Engineer: Which surface of the target, a hemerythrin from Planctomycetota, does this nanobody cover?
The target sequence: MAIQWTESLSVGVGTIDEQHKGIFSRVNNLLSAMAQGKGRDEVGKVIVFLADYVVKHFSAEEAIMAKNNYDGLPSQKAEHALFIKDFSALKKEFETKGVTPHLVIQVQQKICNWLTNHIGNEDKKIGAFLKMKV
The starting nanobody: QVQLVESGGRLVQTGGSLRLSCAASGDTFSIIRMGWFRQAPGKEREFVAAIDWSDGGAYYADSVAGRFTISRDNAKNTVALQMNSLKPEDTAIYYCAALARLYRGREGLYWGQGTQVTVSS

This is the structural model for those sequences.
Amino acid sequence: MAIQWTESLSVGVGTIDEQHKGIFSRVNNLLSAMAQGKGRDEVGKVIVFLADYVVKHFSAEEAIMAKNNYDGLPSQKAEHALFIKDFSALKKEFETKGVTPHLVIQVQQKICNWLTNHIGNEDKKIGAFLKMKV
Amino acid sequence: QVQLVESGGRLVQTGGSLRLSCAASGDTFSIIRMGWFRQAPGKEREFVAAIDWSDGGAYYADSVAGRFTISRDNAKNTVALQMNSLKPEDTAIYYCAALARLYRGREGLYWGQGTQVTVSS
């Protein structure tokens, strides 16, 4: 149910690792609020808080990649854009239908699984690249 | 775009020596820095050593400092790792890595497939 940041997901860059932990915390707050049956207004605030944080994180990560001329930046931007599109679709589903079992399943599959895979594969490549440049 | 091929991994006795080699090839690239990482079973990949391509400056993880020596051959686009006084704790798959600048100035980190080093008691 809950998503867990562990040292195996560390990319070796402190600021990026802290931002990843912040995303995991906000996703867990969303999952908890839905599971506890929190009101539509409260769940809605948690969704907006998560969305804002993710956008800021992606922008910061992309800026680091651009500053360092990272050759994977276009691919990372494309993956980030697809995630934002999927997240926006989930947000619209919530705005239309509120919390439903389908929404909970979609958050698990399209957000939790994506984050774990993206961080553990694509973001680790950024970390290794930056470490070799120091 | 940049291909790395490691060689030299094998079984050696504690206290022994081993030399790893890695050759970089591909189209339209220049090496900025090359190095070695290793991954023991059940552990995360860790930095071992790196060498700057321009001036030969070398860097080592604390666990291998004084025992391992990294060197380069600019003409052949190769890096080598001389490993002396080997310990069972050095057992791992050793991966070559290259930080390279590509056409149009983009930079990337490229990896080899790895070579197994096993240090027996």
């Amino acid at each position: 149910m809950a998503i867990q940041w562990t040292e195996s997901l560390s990319v070796g860059v402190g600021t990026i690792d802290e931002q990843h932990k912040g995303i995991f915390s906000r996703v867990n707050n969303l999952l908890s609020a839905m599971a506890q049956g929190k009101g539509r207004d409260e769940v809605g605030k948690v969704i907006v808080f998560l969305a804002d944080y993710v956008v800021k994180h992606f922008s910061a990560e992309e800026a680091i990649m651009a500053k360092n001329n990272y050759d994977g930046l276009p691919s990372q931007k494309a993956e980030h854009a697809l995630f934002i599109k999927d997240f926006s679709a989930l947000k619209k589903e919530f705005e239309t239908k509120g919390v439903t079992p389908h929404l909970v399943i979609q958050v698990q599959q399209k957000i939790c699984n994506w984050l774990t895979n993206h961080i553990g594969n694509e973001d680790k490549k950024i970390g290794a690249f930056l470490k070799m440049k120091v | 775009q940049v291909q790395l091929v490691e060689s030299g991994g094998r079984l050696v006795q504690t206290g022994g020596s081993l030399r790893l080699s890695c050759a970089a090839s591909g189209d339209t690239f220049s090496i900025i820095r090359m190095g070695w990482f290793r991954q023991a079973p059940g552990k995360e990949r860790e930095f071992v050593a790196a060498i700057d391509w321009s001036d030969g400056g070398a860097y080592y993880a604390d666990s291998v400092a004084g025992r391992f020596t990294i060197s380069r051959d600019n003409a052949k686009n190769t890096v080598a790792l001389q490993m002396n006084s080997l310990k069972p704790e050095d057992t791992a798959i050793y991966y070559c890595a290259a930080l390279a600048r590509l056409y149009r100035g983009r930079e990337g980190l490229y990896w080899g497939q790895g070579t197994q080093v096993t240090v027996s008691s």

Analyst: Mainly the target's last helix and tail, K124 to V134, and the stretch from N68 to P74. Both chains are numbered sequentially, without an antibody scheme. All structures and binding outcomes here are computed, and would take experiments to confirm.

Engineer: Would you expect R33→N + L102→I to destabilise the complex?

Analyst: Yes, it is likely much destabilised, with no reliable pose. In CDR1, R33 hydrogen-bonds to the backbone of the target's M132 and V134, which asparagine may be too short to reach. CDR3's L102 only grazes the target's D71, but this pair cannot separate the effects.

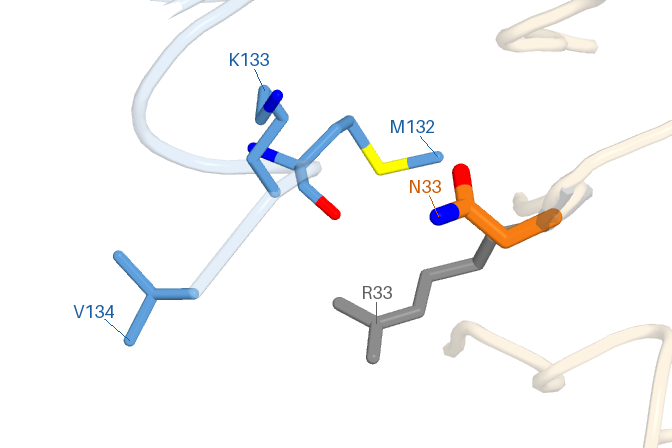
R33→N overlaid on the earlier pose near M132, K133 and V134, with the old side chain gray, the new one orange and target residues blue. Dashes in these pictures mark polar contacts in a single prediction; the text goes by what most predictions agree on, which may be fewer bonds.

Engineer: How does L99→W fare against the current lead?

Analyst: Far worse, by prediction. L99 in CDR3 nestles against the target's F129, M132 and K133. Tryptophan yields no dependable pose, perhaps because its rings overfill that space.

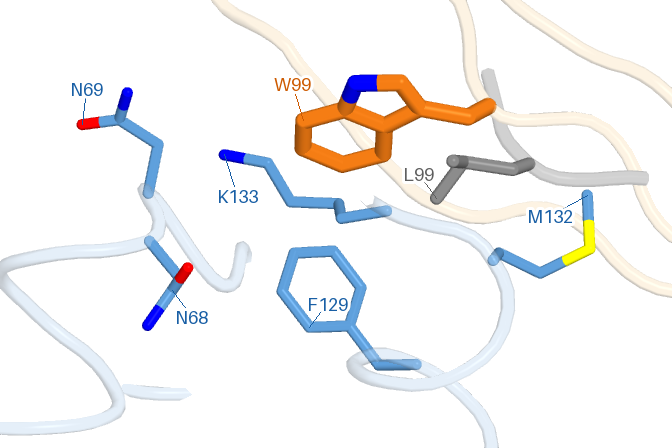
L99→W beside the target's F129, M132 and K133.

Engineer: Y110→R: keep or toss?

Analyst: Keep; predicted binding improves, so this becomes the current lead. CDR3's Y110 hydrogen-bonds to the target's D71, whereas arginine only brushes it. Elsewhere, R33 gains a hydrogen bond to the target's K133 backbone, and framework F37 and F47 gain contact with its A128 and K131. The benefit may come from that resettling.

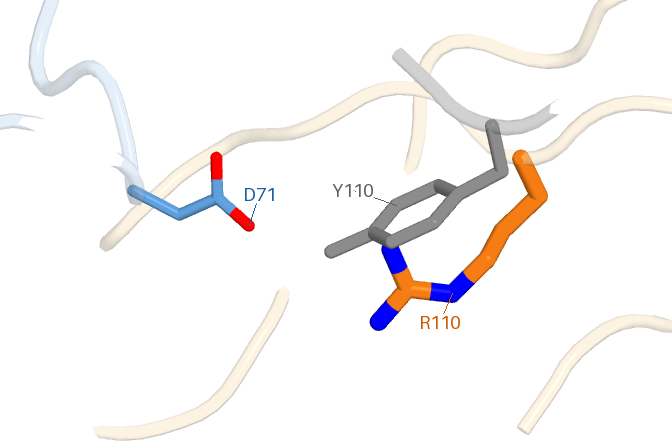
Y110→R near the target's D71.

Engineer: Does L102→I improve, impair or maintain binding?

Analyst: It likely maintains it, and the lead is unchanged. Leucine now rests against the target's D71, and the similarly sized isoleucine does too. The binder's R106 gains a hydrogen bond to the target's Y70 backbone, without evident benefit. This also points to R33→N as the probable cause of the earlier loss.

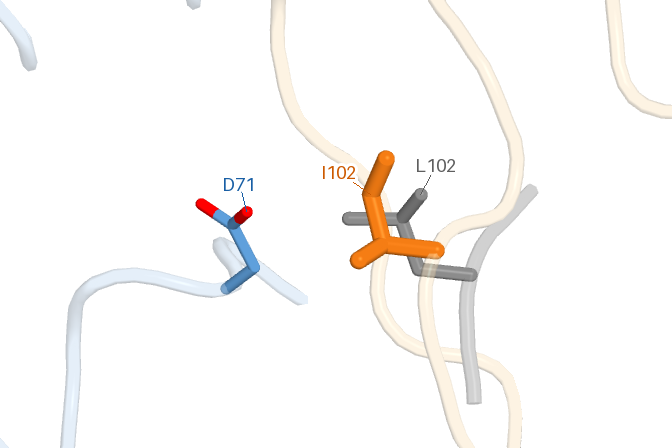
L102→I beside the target's D71.

Engineer: Would M34→V + A50→F destabilise the complex?

Analyst: No, it is likely stabilised, and both edits enter the lead. Position 34 in CDR1 remains at the fringe of the target's M132. In CDR2, phenylalanine lies against that methionine, which alanine hardly reaches, although R33 loses its bond to the target's K133. Added nonpolar contact is a plausible explanation, but neither edit is isolated.

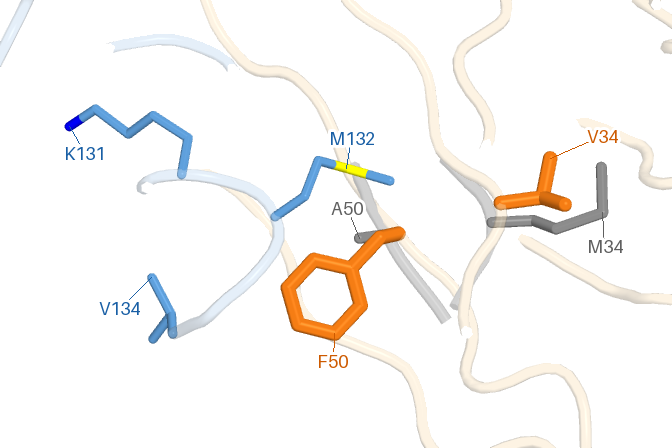
M34→V + A50→F, with the target's K131, M132 and V134.

Engineer: How does V34→L + G108→M compare?

Analyst: It is predicted to fare worse, so the lead stays. Leucine, like valine, scarcely meets the target's M132. CDR3's G108 skims the target's D71 and F129, while methionine presses against D71. A greasy side chain beside a carboxylate, or lost glycine flexibility, could be costly, though either edit may be responsible.

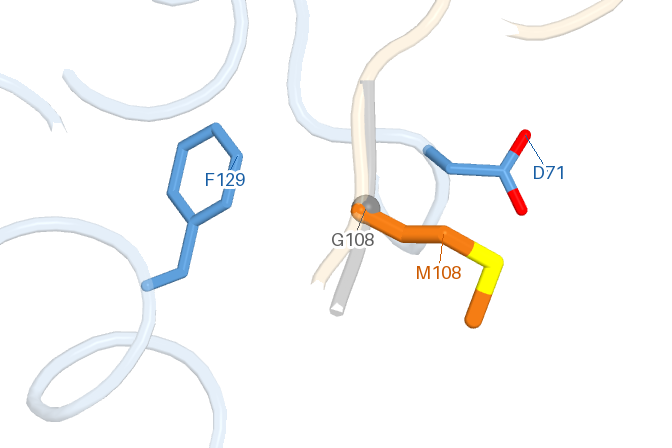
G108→M near the target's D71 and F129.

Engineer: F50→V: keep or toss, binding-wise?

Analyst: Either; predicted binding is about the same, and the lead retains phenylalanine. Both side chains contact the target's M132, suggesting that a modest hydrophobic group can do this job without an aromatic ring.

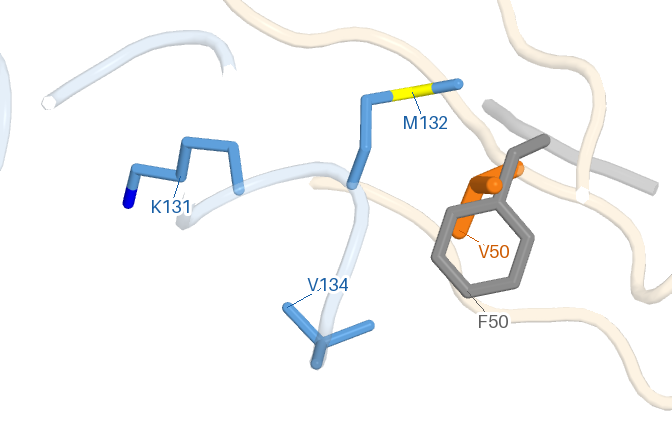
F50→V, with the target's K131, M132 and V134.

Engineer: What is your estimate for R106→E + L109→K?

Analyst: It likely impairs binding severely, leaving no trustworthy pose. In CDR3, R106 lies along the target's D71 and P74, and L109 covers its A128, F129 and M132. Glutamate could repel D71, and lysine would put a charge on a nonpolar patch. Either might be enough.

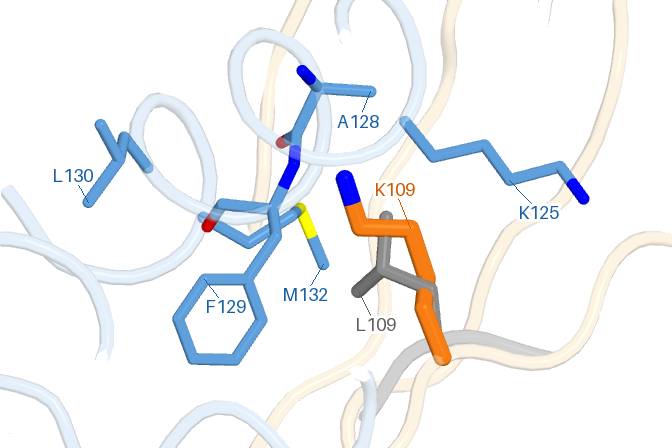
L109→K overlaid on the earlier pose near the target's A128, F129 and M132.

Engineer: Would you expect G35→D + L102→V to destabilise the complex?

Analyst: Yes, likely by a wide margin, and no credible pose emerges. CDR1's G35 sits at the edge of the target's M132, and L102 touches its D71. Valine is a fairly mild change, so I suspect the cost of burying aspartate where glycine has no side chain, but that is an inference.

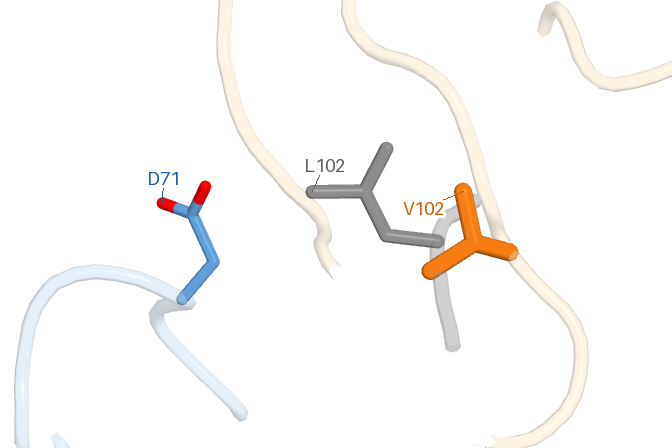
L102→V overlaid on the earlier pose beside the target's D71.

Engineer: How does F50→A + R106→G fare?

Analyst: Worse than the current lead, according to the prediction. Alanine gives up most of the contact with the target's M132. Glycine loses arginine's contact with the target's D71 and P74, only grazing N69 and D71. Both edits strip away interface, so the blame cannot be divided.

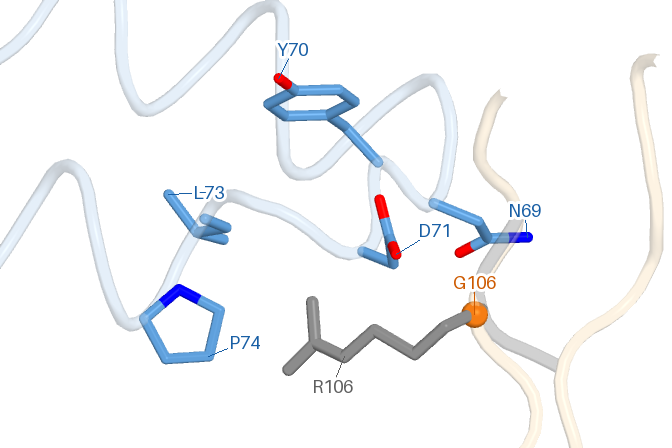
R106→G near the target's N69, D71 and P74.

Engineer: Keep or toss L109→Y?

Analyst: Toss; predicted binding worsens greatly, with no convincing pose. Leucine fits against the target's A128, F129 and M132, and tyrosine's long, flat ring and polar tip may not suit that site.

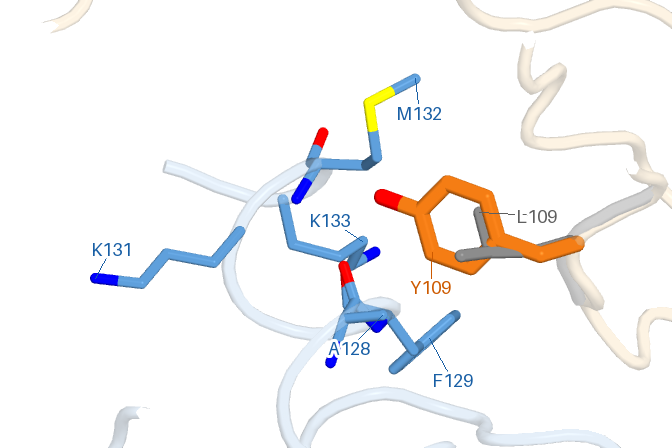
L109→Y beside the target's A128, F129 and M132.

Engineer: Estimate whether R106→D + E107→V improves, impairs or maintains binding.

Analyst: It likely impairs it heavily, and the pose becomes uncertain. CDR3's E107 makes backbone-to-backbone hydrogen bonds with the target's N69 and D71, leans on F129 and forms a salt bridge with K133. Valine cannot make that bridge, while aspartate at 106 would bring like charge near the target's D71. Their separate costs are unknown.

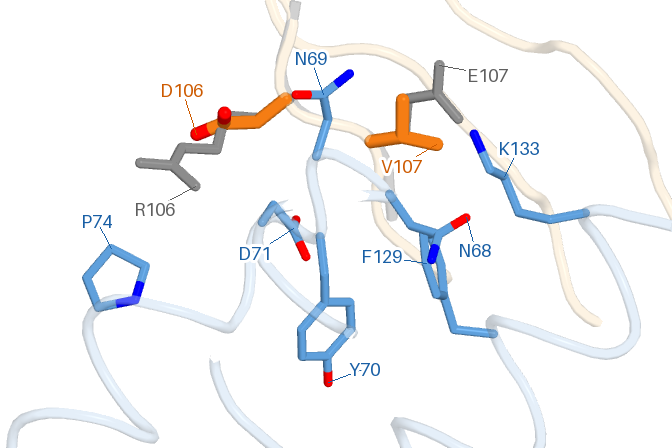
R106→D + E107→V, with the target's N69, D71, P74, F129 and K133.

Engineer: Is L99→R likely to destabilise the complex?

Analyst: Yes, likely very much so; it has no reliable pose. Arginine would bring length and positive charge to leucine's place among the target's F129, M132 and K133. Together with the tryptophan result, this suggests a need for a compact nonpolar side chain.

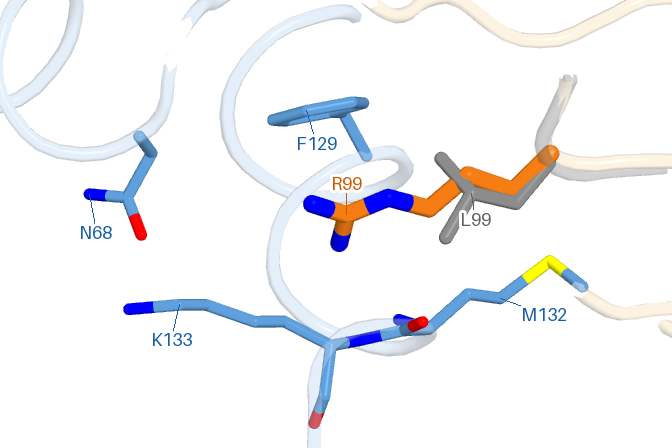
L99→R beside the target's F129, M132 and K133.

Engineer: How does L109→A fare?

Analyst: Far worse in the prediction, without a dependable pose. Alanine is probably too small to cover the target's A128, F129 and M132. Since the larger tyrosine also does badly, leucine's size and shape both seem to matter.

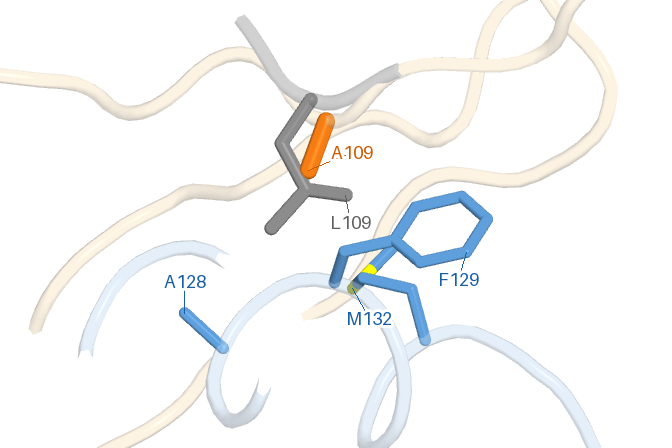
L109→A beside the target's A128, F129 and M132.

Engineer: F50→W + L102→T: keep or toss?

Analyst: Keep; predicted binding improves, making this the current lead. Tryptophan preserves contact with the target's M132. Threonine still touches the target's D71 and adds a hydrogen bond that leucine cannot make. The binder's Y103 also gains contact with D71 and a bond to its backbone, and R33 regains its bond to the target's K133 backbone. These polar links may explain the gain, though neither edit can be credited alone.

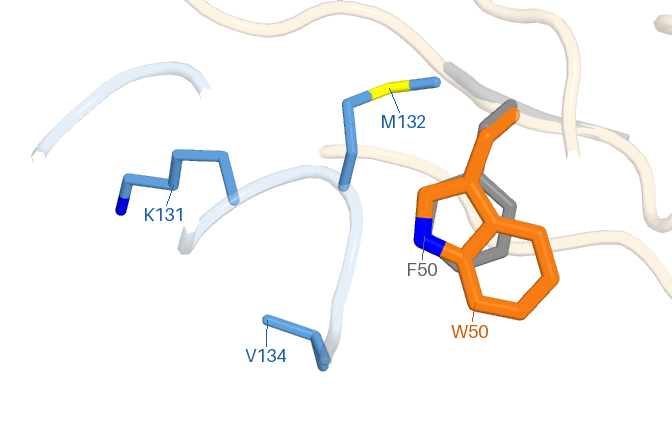
F50→W, with the target's K131, M132 and V134.

Engineer: Which design comes out best overall?

Analyst: That one, carrying M34→V + A50→W + L102→T + Y110→R relative to the start. It is predicted to bind far better than the starting nanobody, with a confidently modelled interface.
Its sequence: QVQLVESGGRLVQTGGSLRLSCAASGDTFSIIRVGWFRQAPGKEREFVAWIDWSDGGAYYADSVAGRFTISRDNAKNTVALQMNSLKPEDTAIYYCAALARTYRGREGLRWGQGTQVTVSS

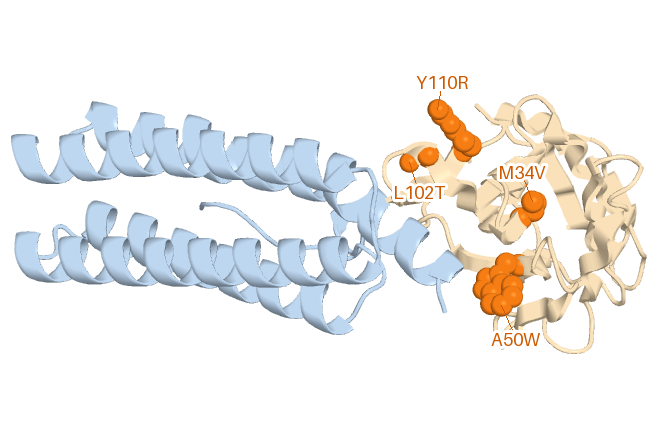
The whole final complex, with the target pale blue, the binder pale orange and side chains that differ from the start as orange spheres.

Engineer: So what does this target want from a binder?

Analyst: The predictions favor close nonpolar cover for the target's A128, F129 and M132. That means leucine at binder positions 99 and 109, supported by framework F37 and a hydrophobic residue at 50, where valine and phenylalanine do about equally and the best design has tryptophan.

Around that patch, they favor polar partners. The binder's R33 holds the backbone of the target's tail, while E107 and framework E44 pair with its K133 and K124. The target's D71 region takes hydrogen bonds from T102, Y103, R106 and the E107 backbone, and arginine is preferred to tyrosine at 110.

The clearest things to avoid are bulk or positive charge at 99, and a much smaller or larger side chain at 109. On the weaker evidence of paired edits, the predictions also discourage shortening R33, acids at 35 or 106, valine at 107, methionine at 108 and lysine at 109.